The target was tRNA-dihydrouridine synthase A from Pasteurellaceae, although the sequence used may represent just one domain of it. The binder was an antibody Fv, and numbering runs sequentially along each chain shown, without an antibody numbering scheme. Nothing was measured experimentally; both the structures and the binding effects were computational predictions.

Target sequence: MHKTMQQKAAEAHNMCKLKGDSMLDNSDRQIAFEALYDSEGQALQAVEFFTEKAKSVETEACVIQHSISQVEDGFLMQMQIEFSCQAEVILFQMAIR

Starting heavy and light chains: VH: QVQLQESGPGLVKPSETLSLTCTVSGFSVFLNDWHWVRQAPGKGLEWLGVIGPTGRARYNTPFTSRLTISVDTSKNQFSLKLSSVTAADTAVYYCARNQVLTLGHWGQGTLVTVSS VL: EIVLTQSPDFQSVTPKEKVTITCRASQSVSNKLHWYQQKPDQSPKLLIKHASTLESGIPSRFSGSGSGTDFTLTINSLEAEDAATYYCQQSRSLRLTFGQGTKLEIK

Backbone model:
Amino acid sequence: MHKTMQQKAAEAHNMCKLKGDSMLDNSDRQIAFEALYDSEGQALQAVEFFTEKAKSVETEACVIQHSISQVEDGFLMQMQIEFSCQAEVILFQMAIR
Amino acid sequence: QVQLQESGPGLVKPSETLSLTCTVSGFSVFLNDWHWVRQAPGKGLEWLGVIGPTGRARYNTPFTSRLTISVDTSKNQFSLKLSSVTAADTAVYYCARNQVLTLGHWGQGTLVTVSS
Amino acid sequence: EIVLTQSPDFQSVTPKEKVTITCRASQSVSNKLHWYQQKPDQSPKLLIKHASTLESGIPSRFSGSGSGTDFTLTINSLEAEDAATYYCQQSRSLRLTFGQGTKLEIK
Repeated sequence: MHKTMQQKAAEAHNMCKLKGDSMLDNSDRQIAFEALYDSEGQALQAVEFFTEKAKSVETEACVIQHSISQVEDGFLMQMQIEFSCQAEVILFQMAIR
Repeated sequence: QVQLQESGPGLVKPSETLSLTCTVSGFSVFLNDWHWVRQAPGKGLEWLGVIGPTGRARYNTPFTSRLTISVDTSKNQFSLKLSSVTAADTAVYYCARNQVLTLGHWGQGTLVTVSS
Repeated sequence: EIVLTQSPDFQSVTPKEKVTITCRASQSVSNKLHWYQQKPDQSPKLLIKHASTLESGIPSRFSGSGSGTDFTLTINSLEAEDAATYYCQQSRSLRLTFGQGTKLEIK
């Protein structure tokens, strides 16, 4: 039986709560990353892609921050995503592969 | 916790191709840009190039004709191939993670010796 | 190509003293100048980014200053474990370059 990413996220979220992690540690629930793109359009498409993937694994609304800046050889895209649970960071990374 | 580990042959014959792989754990290679840097024995650091999530690579000018950097997202790895090596290419080779165009995470490095 | 020239190449220092290392860029790099520490047989370690921002986990005795072409790394009250080679690196150009290094030894 195939599970959707949302079903996998719900299972991971429950596993996180079952391990008794009642403390919220922002660094453990956050992921920050960046890459250089050839055009602003490509950078914006990347932001849209990562946002869609983050939402596919969230069980509570995640907080997404991004920026795109022009540099010498392209457009630097930077993102930071804060999930409600540590396991969602792992699922996000699996979903983008 | 992001970890990087270089692997590949430690001895390469002159005129052949040096080939190294960096295995990344704890972080997806698709999220970031990734660098190769080398250091000849007793010398300073020399930036070789960088590769991004789209597979686009940029190389330091002296290496543009002989260096290829590639990424394999399914194995969570990126690789370096340097063709037509000479003794001048003997160095410790490091892989590193991009962090706002600084290098915040480094592998342990691997020595490659170019010798007959 | 942006060339970074460090000074001095070598310095022998007594513990608890203040140490200053300079990095001069061949053209302006704005604040895109970073500092690394490399101990013998180890990979480099990022100390300071964007001229003056201390990387997480780095002791507060390390500080950086400068902008444009002239930059300084300062170690206030040197510790024995600070014996290492220090490198500056610029990122104003995506063709990253490093200074030649400054080796610090403890007397």

The site centred on a target strand running from I31 to Y37. On one side, target F33 formed a hydrophobic patch with the helical residues F50, F92 and I96, and on the other lay the acidic loop residues D38, E72 and D73. Heavy CDR1 covered the strand and the patch, heavy CDR3 approached target A32 and E34, and heavy CDR2 and light CDR3 faced the acidic loops. Each mutant was made from, and compared with, the best design up to that point, called the parent sequence.

## Mutant 1: heavy G26T, N32K and R97W

Heavy G26 only grazed target Q93, while heavy N32 and R97 hydrogen-bonded to the target backbone at E34 and A32, respectively. With all three replaced, predicted affinity sank far below that of the parent sequence. No reliable complex emerged to explain the loss, though lysine and tryptophan may have been hard to fit against the strand.

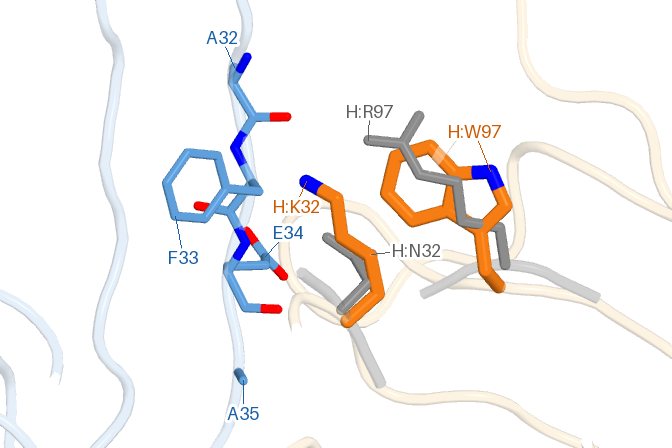
Heavy N32K and R97W are laid onto the parent pose near target A32 to A35, with old side chains gray, new ones orange and target residues blue. Dashes in these pictures mark polar contacts in a single prediction; a bond that most other predictions lack is treated as absent in the text.

## Mutant 2: heavy L31D and N98Y

Heavy L31 sat among target F33, F50, F92, Q93 and I96, and heavy N98 hydrogen-bonded to target E34. The substitutions appeared highly detrimental to predicted binding, and the antibody could not be placed with confidence. Burying a carboxylate in a hydrophobic patch is costly, which made the aspartate a likely culprit, but its effect was not separated from the tyrosine's.

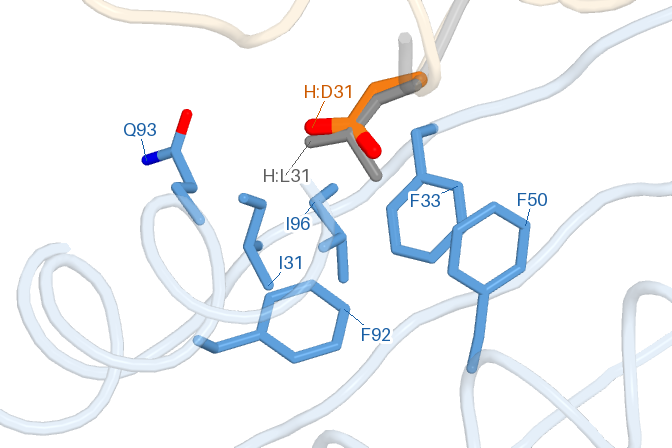
Heavy L31D is laid onto the parent pose among target F33, F50, F92 and I96.

## Mutant 3: heavy F30I

Heavy F30, in CDR1, rested against target F49, F50 and I96. The prediction for isoleucine was favorable, and this mutant became the parent sequence. Heavy I30 kept only the contact with target I96, but neighbouring heavy L31 gained a main-chain hydrogen bond to the backbone of target E34. Removing the ring may have let the loop settle better against the strand.

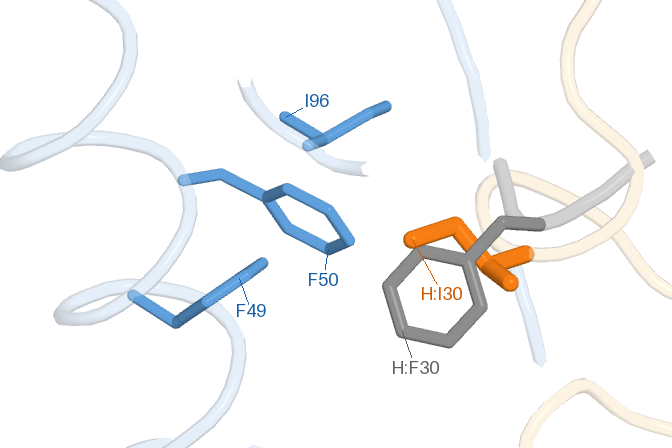
Heavy F30I is shown with target F49, F50 and I96.

## Mutant 4: heavy R56H, R58H and V100Y

Heavy R56 formed salt bridges with target D38 and D73, heavy R58 also paired with target D73, and the backbone of heavy V100 hydrogen-bonded to target E34. This mutant's computed affinity fell far below the parent's, with no dependable pose. Histidine is shorter than arginine and mostly neutral, so it probably served the acidic loops poorly, though the tyrosine may also have contributed.

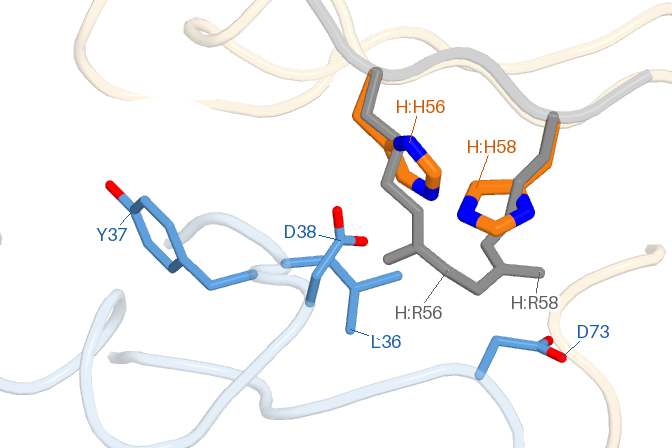
Heavy R56H and R58H are shown with target L36, Y37, D38 and D73.

## Mutant 5: heavy V100Q

Heavy V100, in CDR3, held target E34 through its main chain. Glutamine appeared inconsequential for predicted binding, and the parent sequence was kept. The hydrogen bond survived, as expected for one that needs no particular side chain. Some contacts elsewhere dropped away, including that of heavy L31 with target F92, at no evident cost.

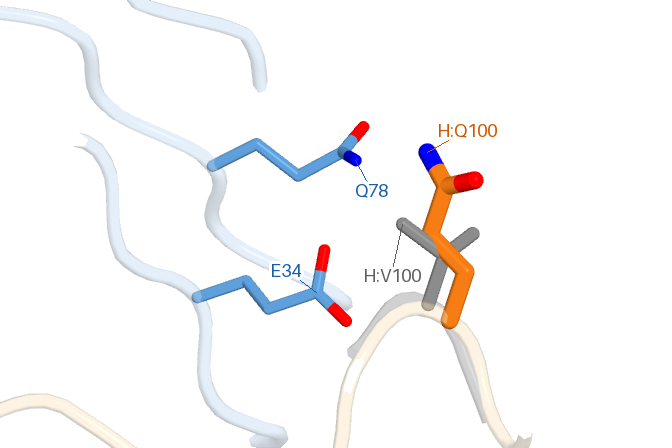
Heavy V100Q is shown with target E34 and Q78.

## Mutant 6: heavy N32Q, R56G and R97D

Heavy N32 lay against target F33 and bonded to the backbone of target E34, heavy R56 bridged target D38 and D73, and heavy R97 bonded to the backbone of target A32. The prediction was strongly unfavorable, and the binding geometry was left uncertain. Removing two arginines and adding an aspartate plausibly made the antibody less suited to an acidic site, but no single substitution could be blamed.

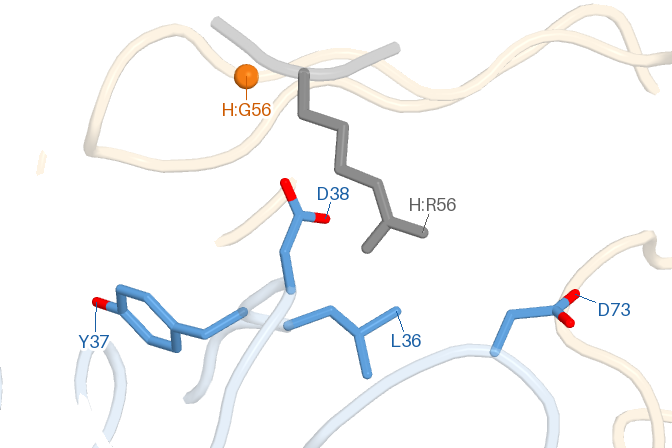
Heavy R56G is shown with target L36, Y37, D38 and D73.

## Mutant 7: heavy F27Y and S28L, light R92S

Heavy F27 leaned on target I31 and F33. Heavy S28 touched target I96 and bonded through its backbone to target Q93, while light R92 hardly reached target E72. Modelled affinity dropped far below that of the parent sequence. Without a trustworthy structure the cause remained open, although a tyrosine hydroxyl might have been unwelcome between nonpolar side chains.

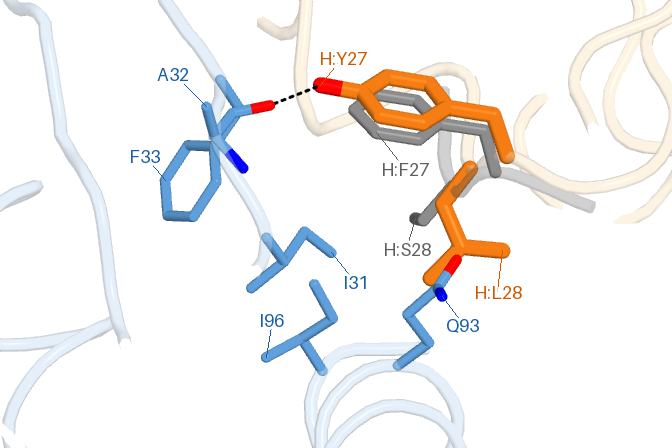
Heavy F27Y and S28L are shown with target I31, F33, Q93 and I96.

## Mutant 8: heavy R58I

Heavy R58, in CDR2, lay against target D73 and formed a salt bridge with it. Isoleucine appeared severely detrimental to computed binding. It only brushed target L36 and D73, and heavy L31 lost its contact with target F92. A short, branched hydrocarbon presumably lacked both the reach and the charge to engage this acidic loop.

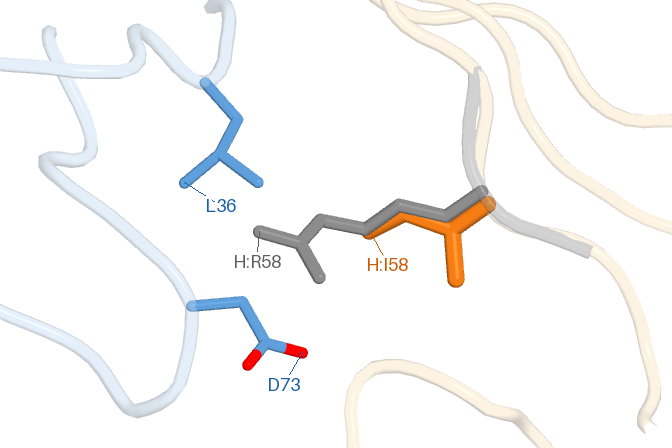
Heavy R58I is shown with target L36 and D73.

## Mutant 9: heavy T54F and R56S, light S93T

Heavy T54 contacted target Y37, heavy R56 paired with target D38 and D73, and light S93 skimmed target E72. The predicted effect of the three substitutions was unfavorable.

Heavy F54 reached target A46 as well as Y37, but heavy S56 and light T93 made only marginal contacts. Heavy R58 switched from target D73 to D38, light L94 gained a backbone hydrogen bond to target D73, and heavy L31 lost its bond to target E34. One reading was that a lone arginine could not cover both aspartates, and that the added packing did not compensate.

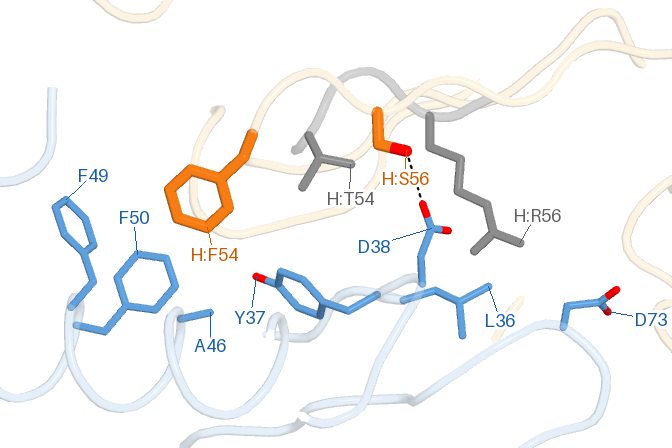
Heavy R56S and T54F are shown with target Y37, D38, A46 and D73.

## Mutant 10: heavy R58S

Serine replaced heavy R58, the partner of target D73. Expected affinity sank far below the parent's, and no convincing pose was found. With a small polar residue faring as poorly as a hydrophobic one, the likely problem was the loss of arginine's length and charge.

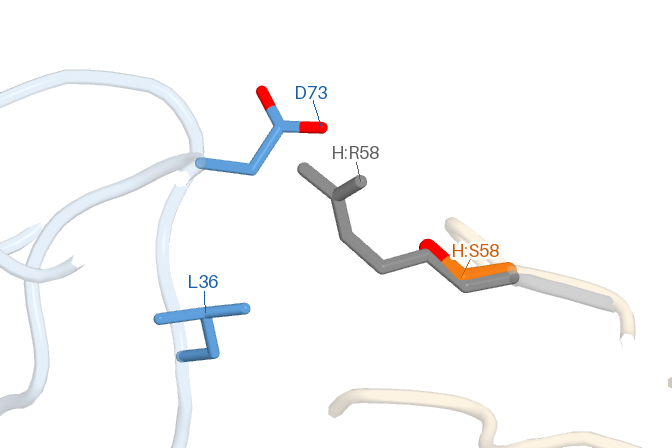
Heavy R58S is laid onto the parent pose beside target L36 and D73.

## Mutant 11: heavy L31G

Heavy L31 nestled against target F33, F50, F92 and I96, with its main chain bonded to target E34. Glycine appeared very damaging to predicted binding, and the complex could not be modelled reliably. Deleting the side chain probably left the hydrophobic patch unfilled and may also have loosened heavy CDR1.

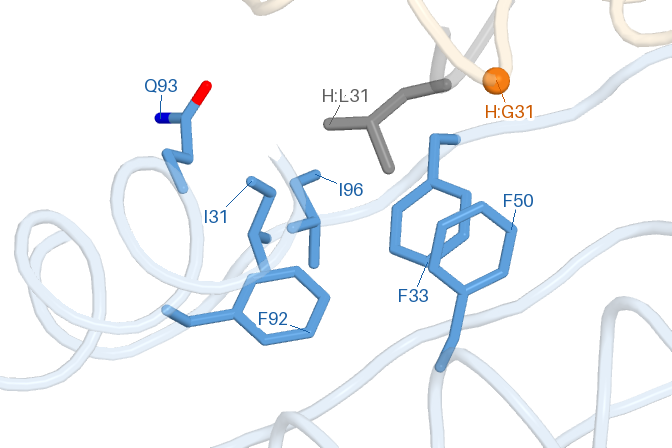
Heavy L31G is laid onto the parent pose among target F33, F50, F92 and I96.

## Mutant 12: heavy F27T

The ring of heavy F27 covered target I31 and F33. The computed effect of threonine was strongly unfavorable. It lost both contacts and merely grazed target Q93. Heavy S28 and N32 also lost their hydrogen bonds to the target, and heavy L31 came away from target F92, suggesting that the ring had helped position the whole loop.

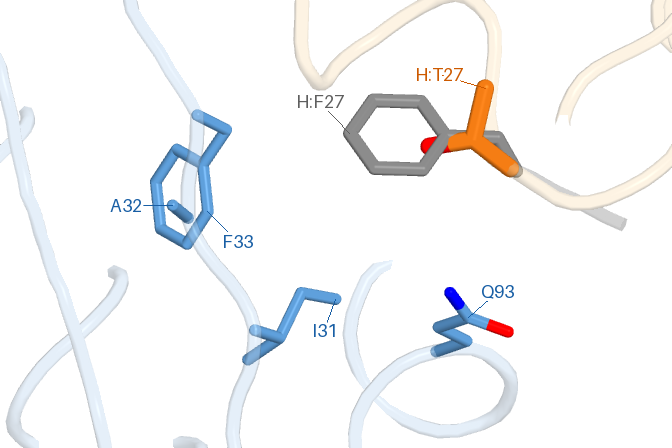
Heavy F27T is shown with target I31, A32, F33 and Q93.

## Mutant 13: heavy D33Y, light S93T

Heavy D33 lay on target A35 and L36 and hydrogen-bonded to the target backbone at E34 and L36, whereas light S93 scarcely met target E72. Predicted affinity fell far below that of the parent sequence, with no well-defined complex. Tyrosine may have been too large for such a close approach to the strand, though the light-chain substitution could not be cleared.

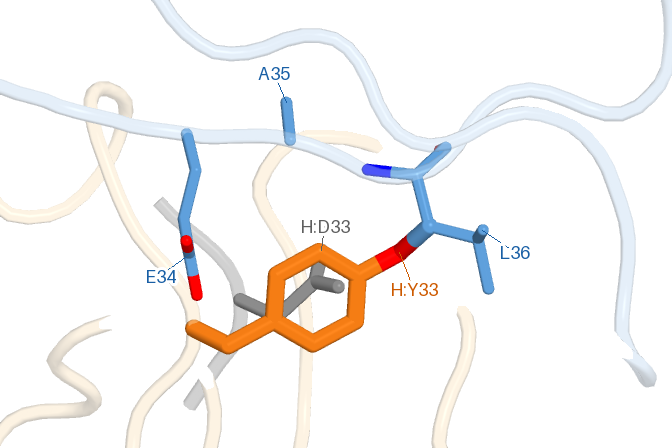
Heavy D33Y is shown with target E34, A35 and L36.

## Mutant 14: heavy I30F and L31G, light S93N

Heavy I30 touched target I96, heavy L31 occupied the hydrophobic patch, and light S93 was at the edge of contact with target E72. The combination appeared highly detrimental to modelled binding and gave no credible pose. Heavy L31G had been very costly alone and could account for this; restoring the neighbouring phenylalanine did not rescue the mutant.

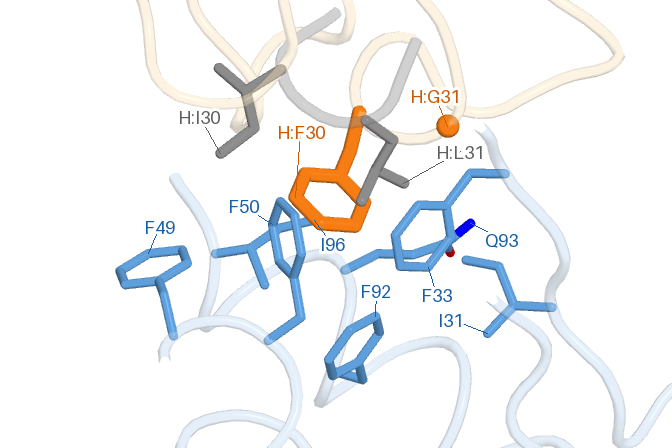
Heavy L31G and I30F are shown with target F33, F49, F50, F92 and I96.

## Mutant 15: heavy R97L and N98Q

In CDR3, heavy R97 hydrogen-bonded to the backbone of target A32, and heavy N98 to target E34. The prediction for this pair was strongly favorable, and it was carried into the parent sequence.

Heavy L97 made no persistent target contact, while heavy Q98 kept the hydrogen bond to target E34 and also packed against it. Heavy L101 gained contact with target L76, and heavy L31 with target Q93, although heavy L31 lost its main-chain bond and heavy P53 left target Y37. Glutamine's extra methylene may have improved the fit, or leucine may have let CDR3 sit differently; the two effects were not separated.

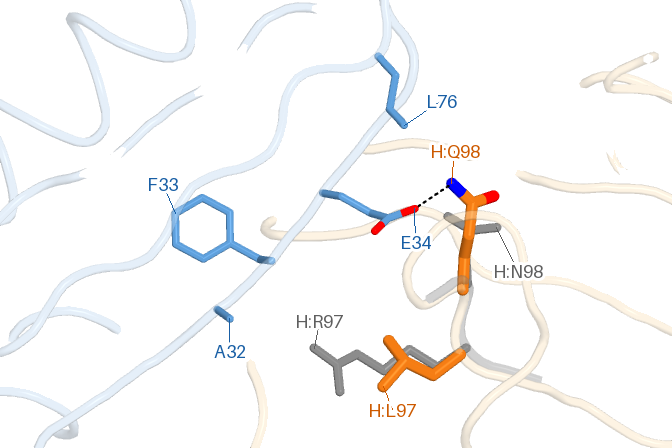
Heavy N98Q and R97L are shown with target A32, F33, E34 and L76.

## Mutant 16: heavy L31F and N32T

Heavy L31 contacted target F33, F50, F92, Q93 and I96, and heavy N32 touched target F33 while bonding to the backbone of target E34. Computed affinity dropped far below that of the new parent sequence, and the pose was unresolved. Phenylalanine might have overfilled the patch, or threonine might have failed to reach the strand.

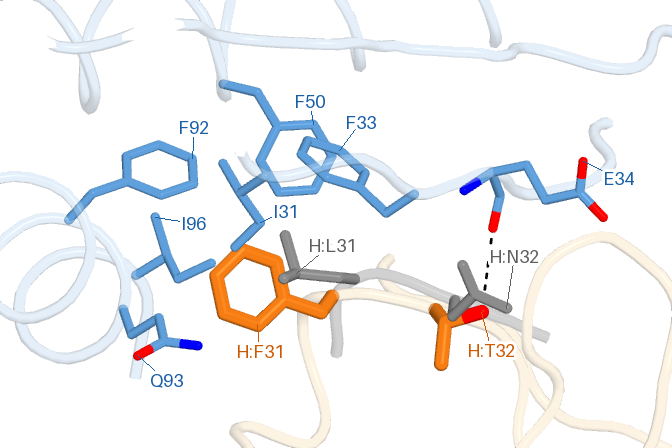
Heavy L31F and N32T are shown with target F33, E34, F50, F92 and I96.

## Mutant 17: heavy S28Y, I30M and V100Q

Heavy S28 and I30 both touched target I96, and the backbones of heavy S28 and V100 bonded to target Q93 and E34, respectively. The substitutions appeared beneficial to predicted binding, and all three entered the parent sequence.

Both backbone bonds remained. Heavy Y28 spread across target Q93, I96 and R97, whereas heavy M30 had no lasting contact. Heavy P53 regained target Y37, while packing was lost between heavy L31 and target F92 and between heavy R56 and target D38. The tyrosine's broader surface was a plausible explanation, since heavy V100Q had been neutral in an earlier parent, but it was never tested alone.

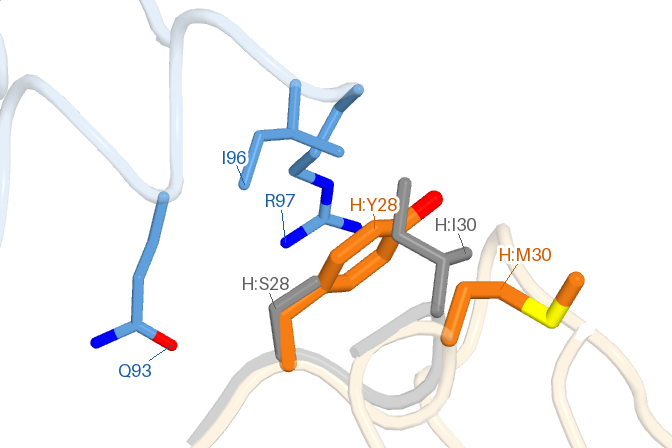
Heavy S28Y and I30M are shown with target Q93, I96 and R97.

## Mutant 18: heavy D33Y and L101I, light S93Y

Heavy D33 held the target strand from E34 to L36. Heavy L101 touched target L76 and bonded through its backbone to target E34, and light S93 now hydrogen-bonded to target E72. The predicted effect was strongly unfavorable, with no secure placement of the antibody. Heavy D33Y again came under suspicion for crowding the strand, though again it had company.

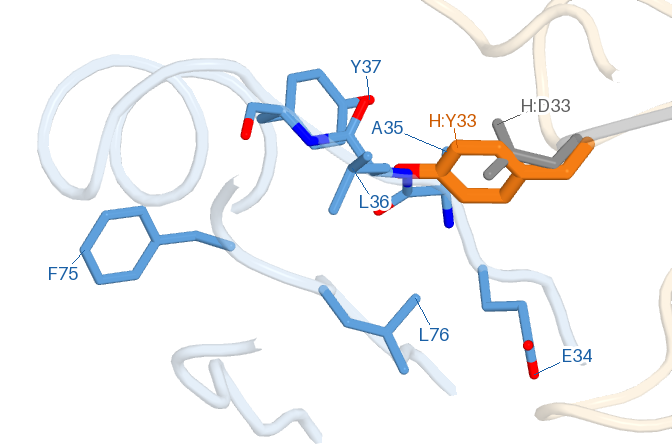
Heavy D33Y is laid onto the parent pose near target E34 to Y37, F75 and L76.

## The resulting design

The best design overall was mutant 17, which was predicted to bind far better than the start and had a confidently modelled interface. Relative to the start, it carried heavy S28Y, F30M, R97L, N98Q and V100Q, with the light chain unchanged.

Final heavy and light chains: VH: QVQLQESGPGLVKPSETLSLTCTVSGFYVMLNDWHWVRQAPGKGLEWLGVIGPTGRARYNTPFTSRLTISVDTSKNQFSLKLSSVTAADTAVYYCALQQQLTLGHWGQGTLVTVSS VL: EIVLTQSPDFQSVTPKEKVTITCRASQSVSNKLHWYQQKPDQSPKLLIKHASTLESGIPSRFSGSGSGTDFTLTINSLEAEDAATYYCQQSRSLRLTFGQGTKLEIK

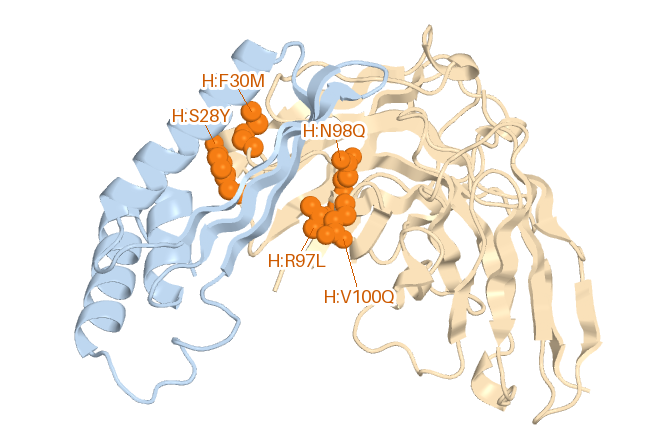
The whole final complex is shown with the target pale blue, the antibody pale orange and the side chains that differ from the start as orange spheres.

The predictions favored a binder that joined hydrophobic packing on one side of the target strand with positive charge on the other. The clearest evidence, from single substitutions, supported phenylalanine at heavy 27 against target F33, leucine at heavy 31 in the hydrophobic patch, and arginine at heavy 58 beside target D73. Heavy R58 ended up packing against target L36 and D73 without its salt bridge, so its length may have mattered along with its charge. Combined substitutions also pointed to arginine at heavy 56, opposite target D38.

Along the strand, the predictions favored keeping the compact hydrogen-bonding residues heavy N32 and D33, and pairing heavy L97 with heavy Q98, which engaged target E34. Tyrosine suited heavy 28, over the target helix, although all these preferences came from combinations. Heavy 30 did not need an aromatic ring, and heavy 100, which bonded through its backbone, accepted valine or glutamine. The changes to avoid were shrinking the hydrophobic anchors or removing the heavy CDR2 arginines and, less certainly, putting charge or a ring at heavy 31 or extra bulk at heavy 32 and 33.